User: A tryptophan sits among the hydrophobic and charged side chains of a site on my target, an HTH merR-type domain-containing protein. What makes a minibinder suit this site?

Target: MPSKDTYSIGEAAKIVGSTVKTIRYYDEIGLIKPSLHTEGGHRLYIAKDLWRLELISTLRFLNFGIPDIRKLMSGELGMDQALDLQIEALETQVYTLNAMLSILHQAKQHETETKASGDTRQSLGYVSSLVESLTANAERRKQFVSAKMDESRLLEGIPQEWRDRWHGTSFRK

Starting binder: SPSSESKEEIESLAEELEKILKSDNPDPDEVVSALFELKFAVAKSNEPVSEFVQDVISSAFEFIGKQ

Folding the sequences together gives this model.
């Protein structure tokens, strides 16, 4: 059976755990372009293109921004420095997420213990007190609510199909 | 059965990739091509992969990364 030489954008997306929309965007911004096109103008990726997409998908999963990915792929940004900064950023995000989960768990336990009457306003008051207690000054509150926690960027780097791509890794390592 | 045929294809592609990786002087282009044929077969199956298949894929990544 002849080996496969080219991949459609849909096939590429499935292989690297991304979406057609995302891979099209990478082409549009010049981050990675397909090596070939069909006679009808549809994008075709060769194995070397898939390798570059894999590297980009890996960096995006780790929440690297596009400008940093360009610099890493070009060699302009040092990998050791980029890793150190990104590890610190992710550790800060994890700390903030864990703080949020702790507050939610406490609120849920409080609802159970009071045999909640369904009074949403009273429950929200309790949750607000937990948040206020944890973030007792304005500076710490800003860190928890705004720029220190970018859930949109973190979740954007984890496509729905990431579990298939990372299957077994978390349990083995 | 279709599931059994997918598993056999995946194992065969993984064995082929392993053979390439263990040769005296593996061709990076051949490794990359075989890797993505295997990954495509895995993606089509939607099945969890064996430890063997995972290890071969990881070895290919490490090899290509050294190039």

Reply: Every structure and binding outcome here is computed, not measured. The binder's second helix supplies most of the interface, placing F36 against target I15, L50 and W51, and F40 against a neighboring patch. Binder K39 forms a salt bridge with target E54, while F61 and I64 reach target W51 from the third helix.

User: The first step pairs F36Y with F40Y. Binder F36 touches target I15, L50 and W51, and F40 touches target K4, Y7, E11 and I15. Do these swaps reduce affinity?

Reply: No, predicted affinity seems steady, so the starting design stays. Both tyrosines keep those contacts. Y36 adds target A47 and hydrogen bonds with E54 and, through its backbone, Y7; Y40 bonds to target E11. The new bonds may only repay the cost of taking the hydroxyls out of water.

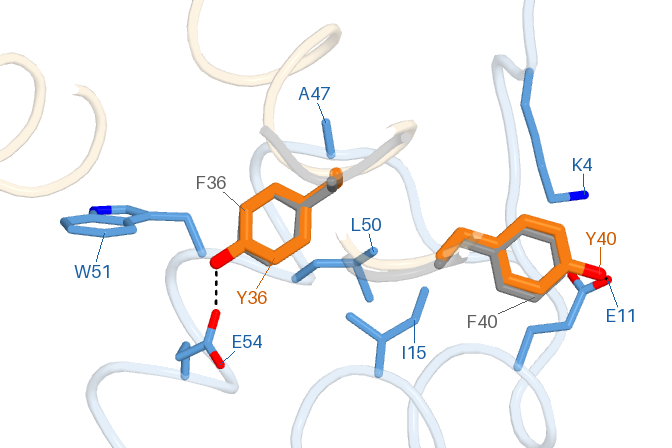
F36Y and F40Y, old side chains gray and new ones orange, with target residues including E11, W51 and E54 in blue. Each close-up shows one of several predicted models, with close polar atoms joined by dashes; the text counts only contacts that most of the models share.

User: Binder S33 grazes target A47, and binder E51 has no lasting contact. Can you tell me whether S33L with E51D damages the interface?

Reply: Yes, predicted binding suffers, and both are dropped. L33 rests against target P2 and A47, while D51 stays out of contact. The contacts don't explain the loss, and either swap could be responsible.

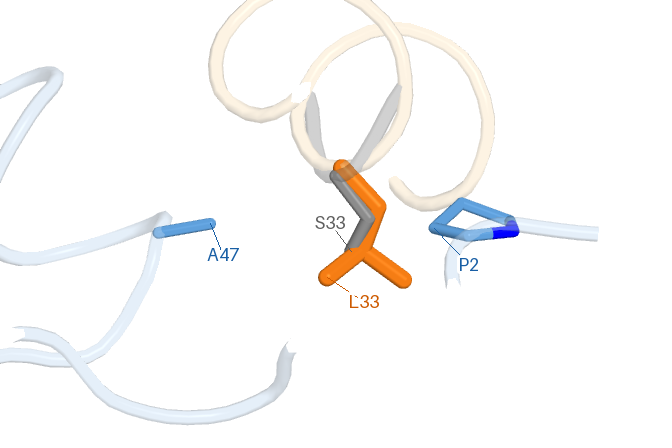
S33L beside target P2 and A47.

User: Next come K19R, away from the interface, and V32M, where valine touches target A47. Relative to the running best, is this variant tighter or looser?

Reply: Tighter in the prediction, so both carry forward. M32 lies against target K48 and W51, and R19 makes no steady contact. Methionine's longer, flexible chain plausibly helps by reaching the tryptophan, though the swaps are not tested separately.

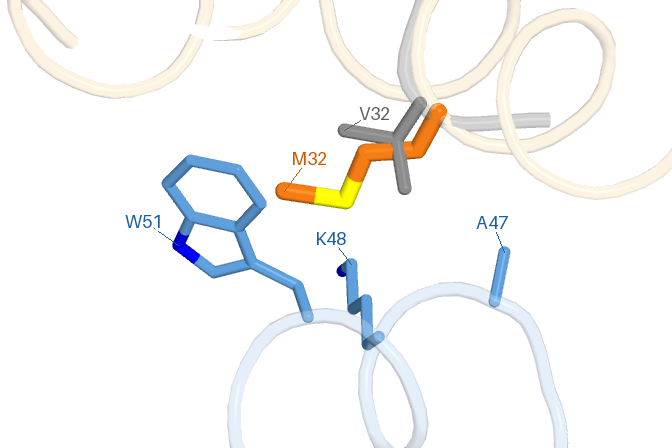
V32M with target A47, K48 and W51.

User: Binder D29 starts out salt-bridged to target K48, and I64 leans on target W51. Does D29S with I64E reduce affinity?

Reply: Yes, modelled affinity seems to decrease, so neither stays. S29 loses touch with the target, E64 still meets W51, and binder F36 loses a backbone hydrogen bond that the running best makes with target Y7. Removing a charge pair could hurt, as could putting a carboxylate against the indole ring.

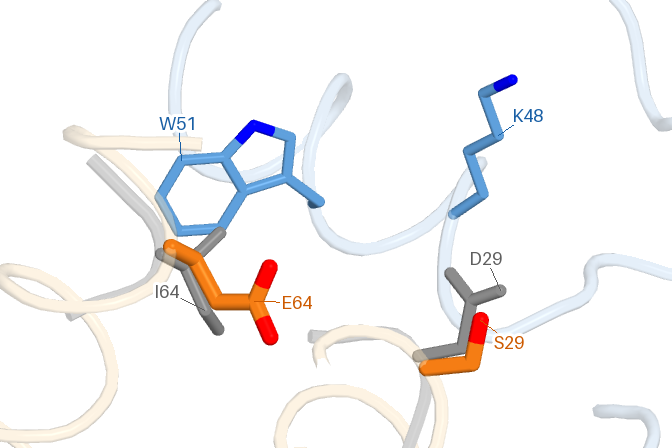
D29S and I64E with target K48 and W51.

User: Binder F40 sits against target K4, Y7, E11 and I15. Would you be able to tell me whether F40W damages the interface?

Reply: No, it is predicted to benefit binding, and it joins the running best. W40 keeps those partners and adds target K14. The larger ring probably covers more of the patch, where the carbon stems of lysine and glutamate offer packing surface despite their charged tips.

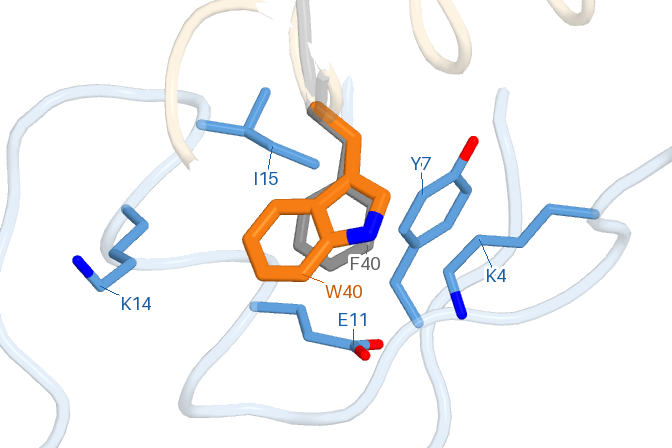
F40W among target K4, Y7, E11, K14 and I15.

User: Binder S4, in the first helix, has no steady target partner. Is the S4E variant tighter or looser than the running best?

Reply: Neither; computed affinity roughly matches, and serine stays. E4 finds no partner either, so its charge is probably too distant to matter.

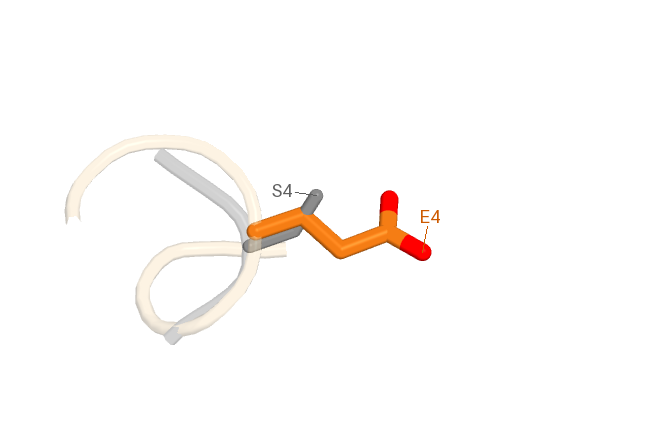
S4E, with no target residue near enough to draw.

User: Binder F36 now nestles among target Y7, I15, A47, L50, W51 and E54, its backbone bonded to Y7. Does F36L reduce affinity?

Reply: Yes, predicted affinity falls sharply, so F36 stays. The variant cannot be placed reliably on the target. Leucine is hydrophobic too, which suggests that this pocket needs the size and flat shape of a ring.

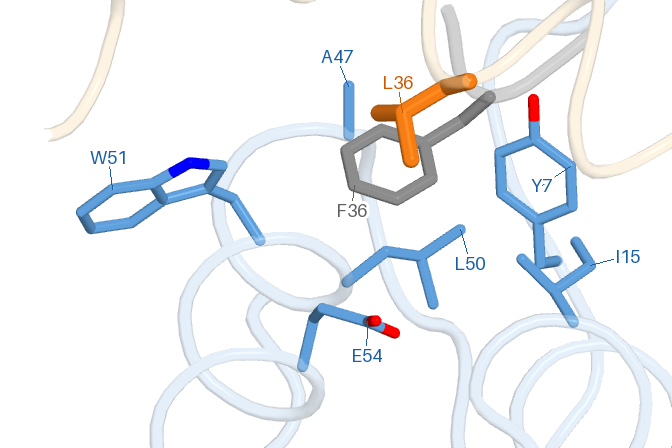
F36L with target Y7, I15, L50 and W51.

User: F36H puts a different ring into that same pocket. Does it damage the interface?

Reply: Yes, binding is expected to suffer badly, and the swap is discarded. No dependable bound arrangement emerges. Histidine is smaller and more polar than phenylalanine, probably a poor match for target I15 and L50.

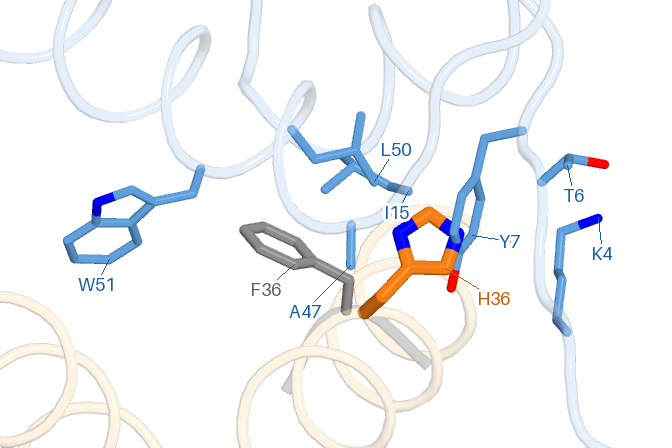
F36H laid onto the earlier design's pose, near target Y7, I15, L50 and W51.

User: The next step combines F36G, in that pocket, with F61P, where phenylalanine touches target W51 and E54. Tighter or looser?

Reply: Far looser by prediction, so neither is kept. The binder has no convincing placement. Glycine would empty the pocket and proline could disrupt the third helix, but their effects cannot be separated here.

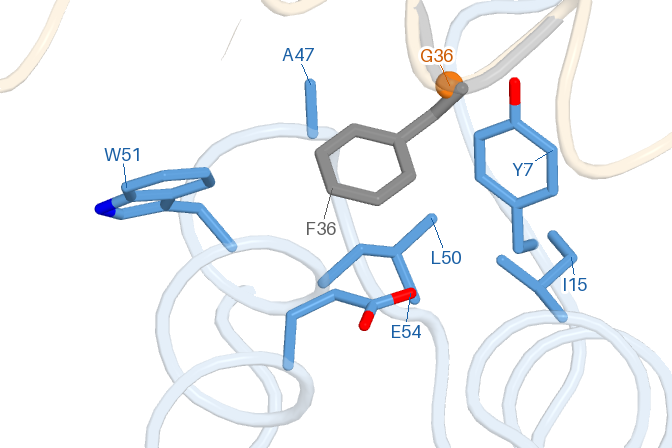
F36G overlaid on the earlier design's pose, with target I15, L50, W51 and E54.

User: Binder E37 touches target S3 and K4, hydrogen bonds to K4's backbone, and uses its own backbone to bond with target Y7. Does E37D reduce affinity?

Reply: Yes, computed affinity seems to decrease, and E37 stays. D37 bonds to target S3 and K4's backbone but loses the K4 packing and Y7 bond. Binder S33 gains a bond to target S3 and A43 meets target I15, while F36 stops packing against target Y7 and W40 leaves target K14. The shorter chain may shift the helix as it reaches for the loop.

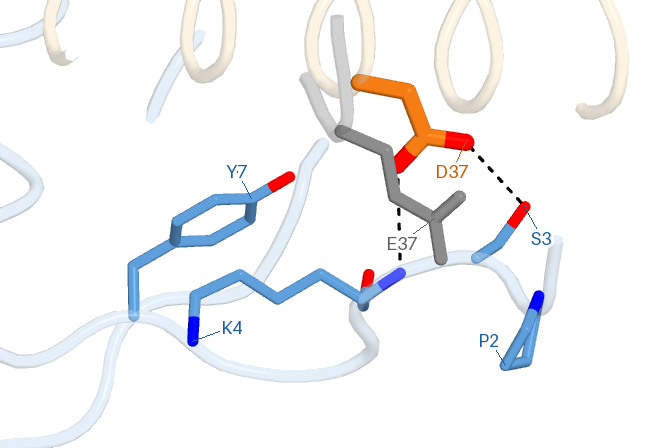
E37D beside target P2, S3, K4 and Y7.

User: Binder D29 now only brushes target K48, and G65 skims target W51. Can you tell me whether D29R with G65V damages the interface?

Reply: Yes, predicted binding suffers severely, and both are dropped. There is no trustworthy complex to inspect. Arginine might repel target K48, or valine might crowd W51.

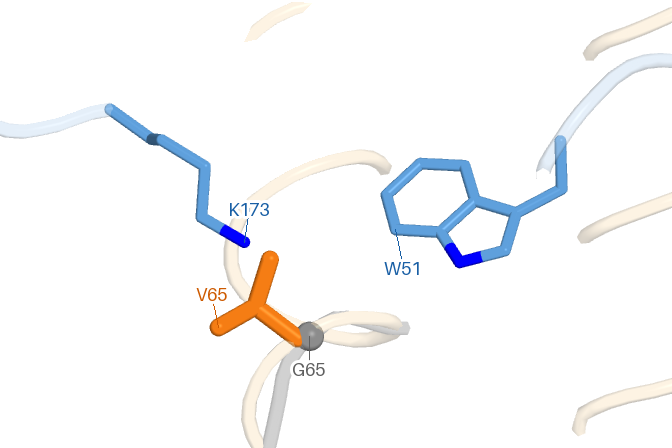
G65V laid onto the earlier design's pose, with target W51 and K173.

User: Binder F61 lies against target W51 and E54. Relative to the running best, is F61W tighter or looser?

Reply: Looser, as modelled, so F61 remains. W61 keeps both partners, but binder F36 loses its packing against target Y7, E37 trades its bond to target K4 for one to S3, and S33 meets target P2. The extra bulk may nudge the binder out of its seat.

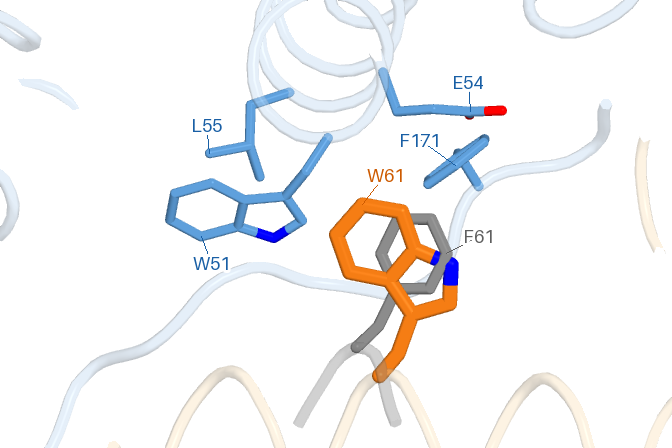
F61W with target W51, E54, L55 and F171.

User: Does E37H, replacing the glutamate that meets target S3, K4 and Y7, reduce affinity?

Reply: No, predicted affinity seems steady, and the running best stands. H37 keeps those neighbors but bonds to the backbone of target P2 instead of K4. One polar contact with the loop apparently substitutes for another.

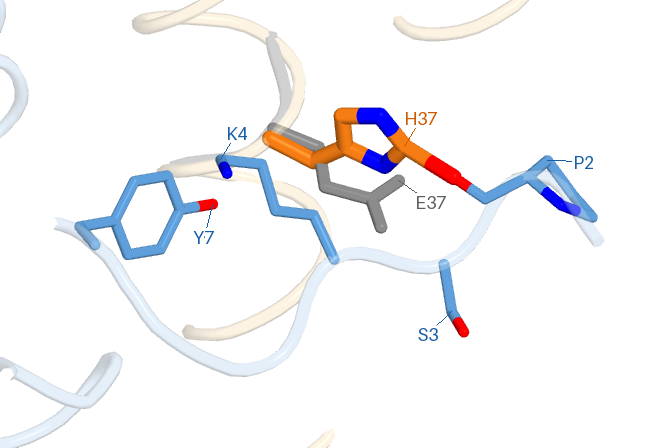
E37H near target P2, S3, K4 and Y7.

User: Binder S12 makes no lasting target contact. Would S12Q damage the interface?

Reply: No, binding is expected to hold, and the swap is not adopted. Q12 also lacks a steady partner, consistent with the first helix lying outside the interface.

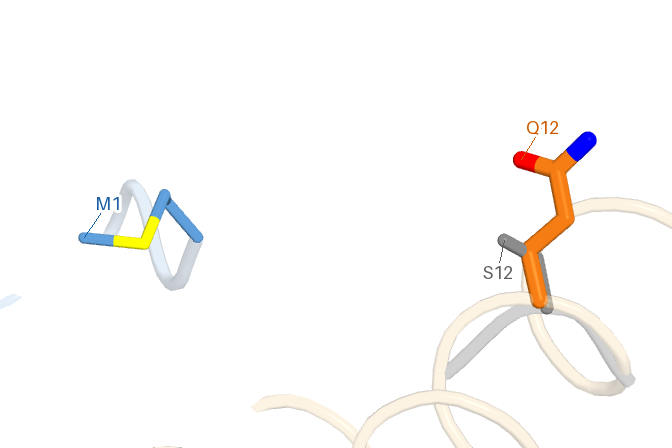
S12Q with target M1.

User: Is the binder tighter or looser with E37F, which replaces the glutamate facing target S3, K4 and Y7?

Reply: Much looser in the prediction, so E37 is retained. The variant finds no reliable position. A phenyl ring cannot hydrogen bond to the loop's backbone and may shield it from water without offering anything in return.

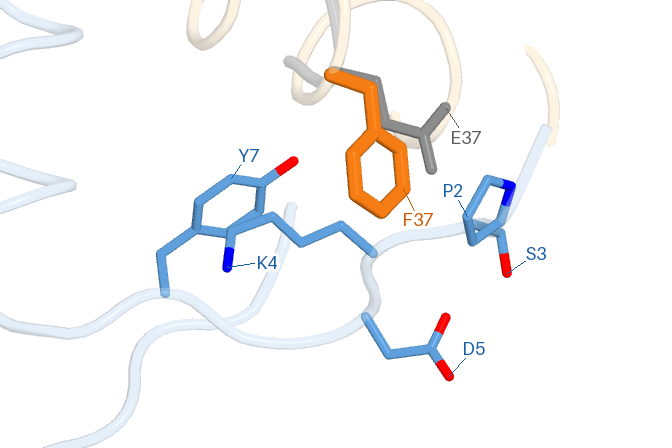
E37F overlaid on the earlier design's pose, beside target S3, K4, D5 and Y7.

User: Binder A43 rests on target K14. Does A43N reduce affinity?

Reply: Yes, modelled affinity seems to decrease, and alanine stays. N43 still touches K14 and adds a hydrogen bond to its backbone, while binder E37 loses its bond to target K4. Asparagine's greater bulk and weaker preference for helices may outweigh the new bond.

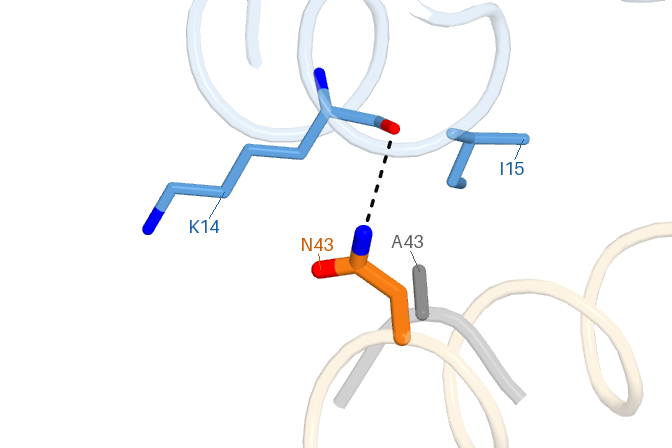
A43N beside target K14 and I15.

User: Can you tell me whether S12A, at the binder serine with no steady partner, damages the interface?

Reply: No, predicted binding holds, and the running best is unchanged. A12 makes no lasting contact. Binder E37's bond to target K4 disappears here too, so losing that bond alone probably doesn't explain the earlier setbacks.

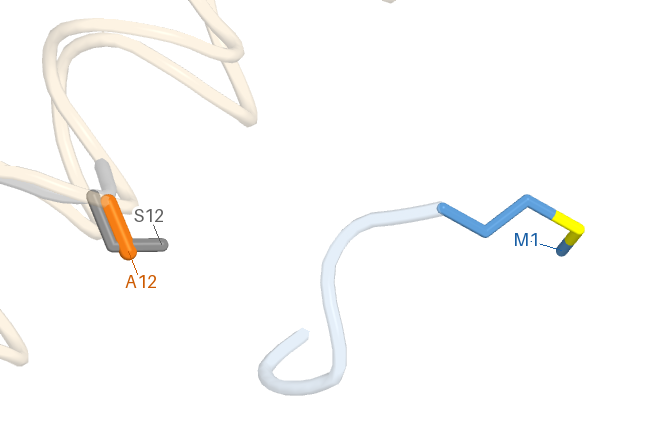
S12A with target M1.

User: E37R reverses the charge of the binder residue touching target S3, K4 and Y7. Is it tighter or looser than the running best?

Reply: Tighter by prediction, and it carries forward. R37 touches target S3 and keeps the bonds to K4's backbone and Y7, though it no longer packs against K4, and binder M32 loses a contact with target A47. The contacts don't explain the gain. Possibly a long hydrogen-bond donor suits the loop's backbone carbonyls.

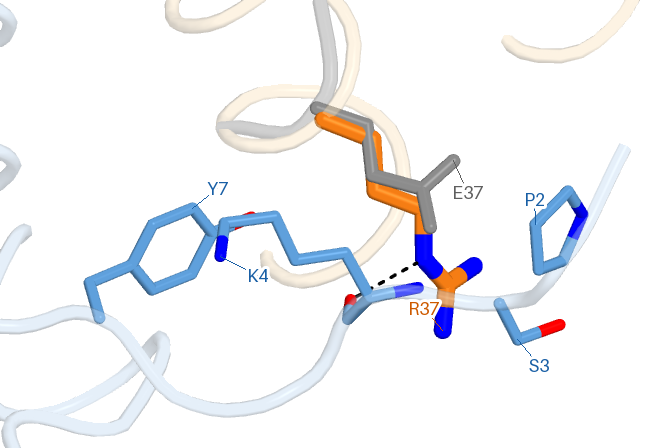
E37R with target P2, S3, K4 and Y7.

User: Binder W40 covers target K4, Y7, E11, K14 and I15. Does W40L reduce affinity?

Reply: Yes, computed affinity seems to decrease, so W40 stays. L40 reaches only target Y7, E11 and I15. Binder M32 regains target A47, but F36 loses its bond to target Y7, and R37 lets go of target S3 and K4. A broad ring probably both covers the patch and steadies the adjoining loop.

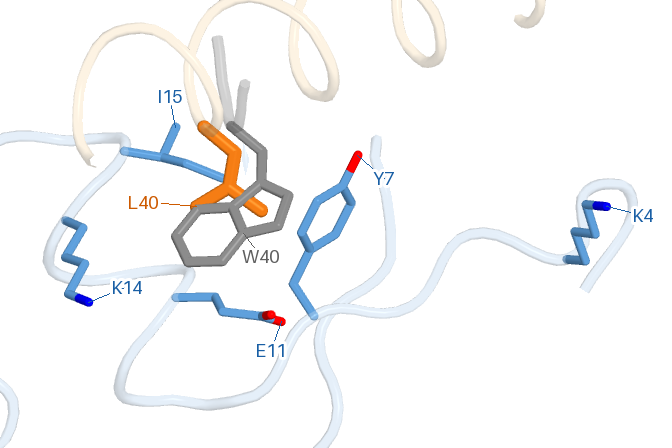
W40L among target K4, Y7, E11, K14 and I15.

User: Which design comes out best overall?

Reply: The one carrying K19R, V32M, E37R and F40W. It is predicted to bind far better than the starting design, with a confidently modelled interface.

Its sequence: SPSSESKEEIESLAEELERILKSDNPDPDEVMSALFRLKWAVAKSNEPVSEFVQDVISSAFEFIGKQ

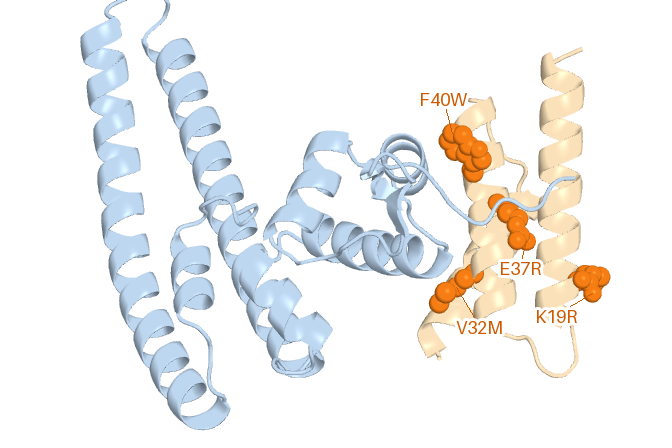
The whole final complex, target pale blue and binder pale orange, with side chains that differ from the start as orange spheres.

User: What does this target want from a binder?

Reply: The predictions favor aromatic anchors on the binder's second helix. Position 36 wants phenylalanine against target I15, L50 and W51, with leucine and histidine faring far worse. Position 40 does best with tryptophan, which reaches target K14, and loses ground with leucine. Tyrosines at both are tolerated without gain.

Beside the target's N-terminal loop, binder position 37 favors a polar side chain with reach. Arginine leads, glutamate and histidine are comparable, short aspartate is worse, and phenylalanine is much worse.

Around target W51, the favored design places M32, F61 and I64, although methionine's benefit is seen only together with K19R. It also keeps K39 paired with target E54 and a small alanine at 43. The first-helix swaps at 4 and 12 change little.

The predictions argue against shrinking the anchors or enlarging F61 and, less certainly because the swaps come in pairs, against disturbing D29, I64 or G65. An added hydrogen bond or contact is not enough reason to keep a swap, since the side chain must also fit.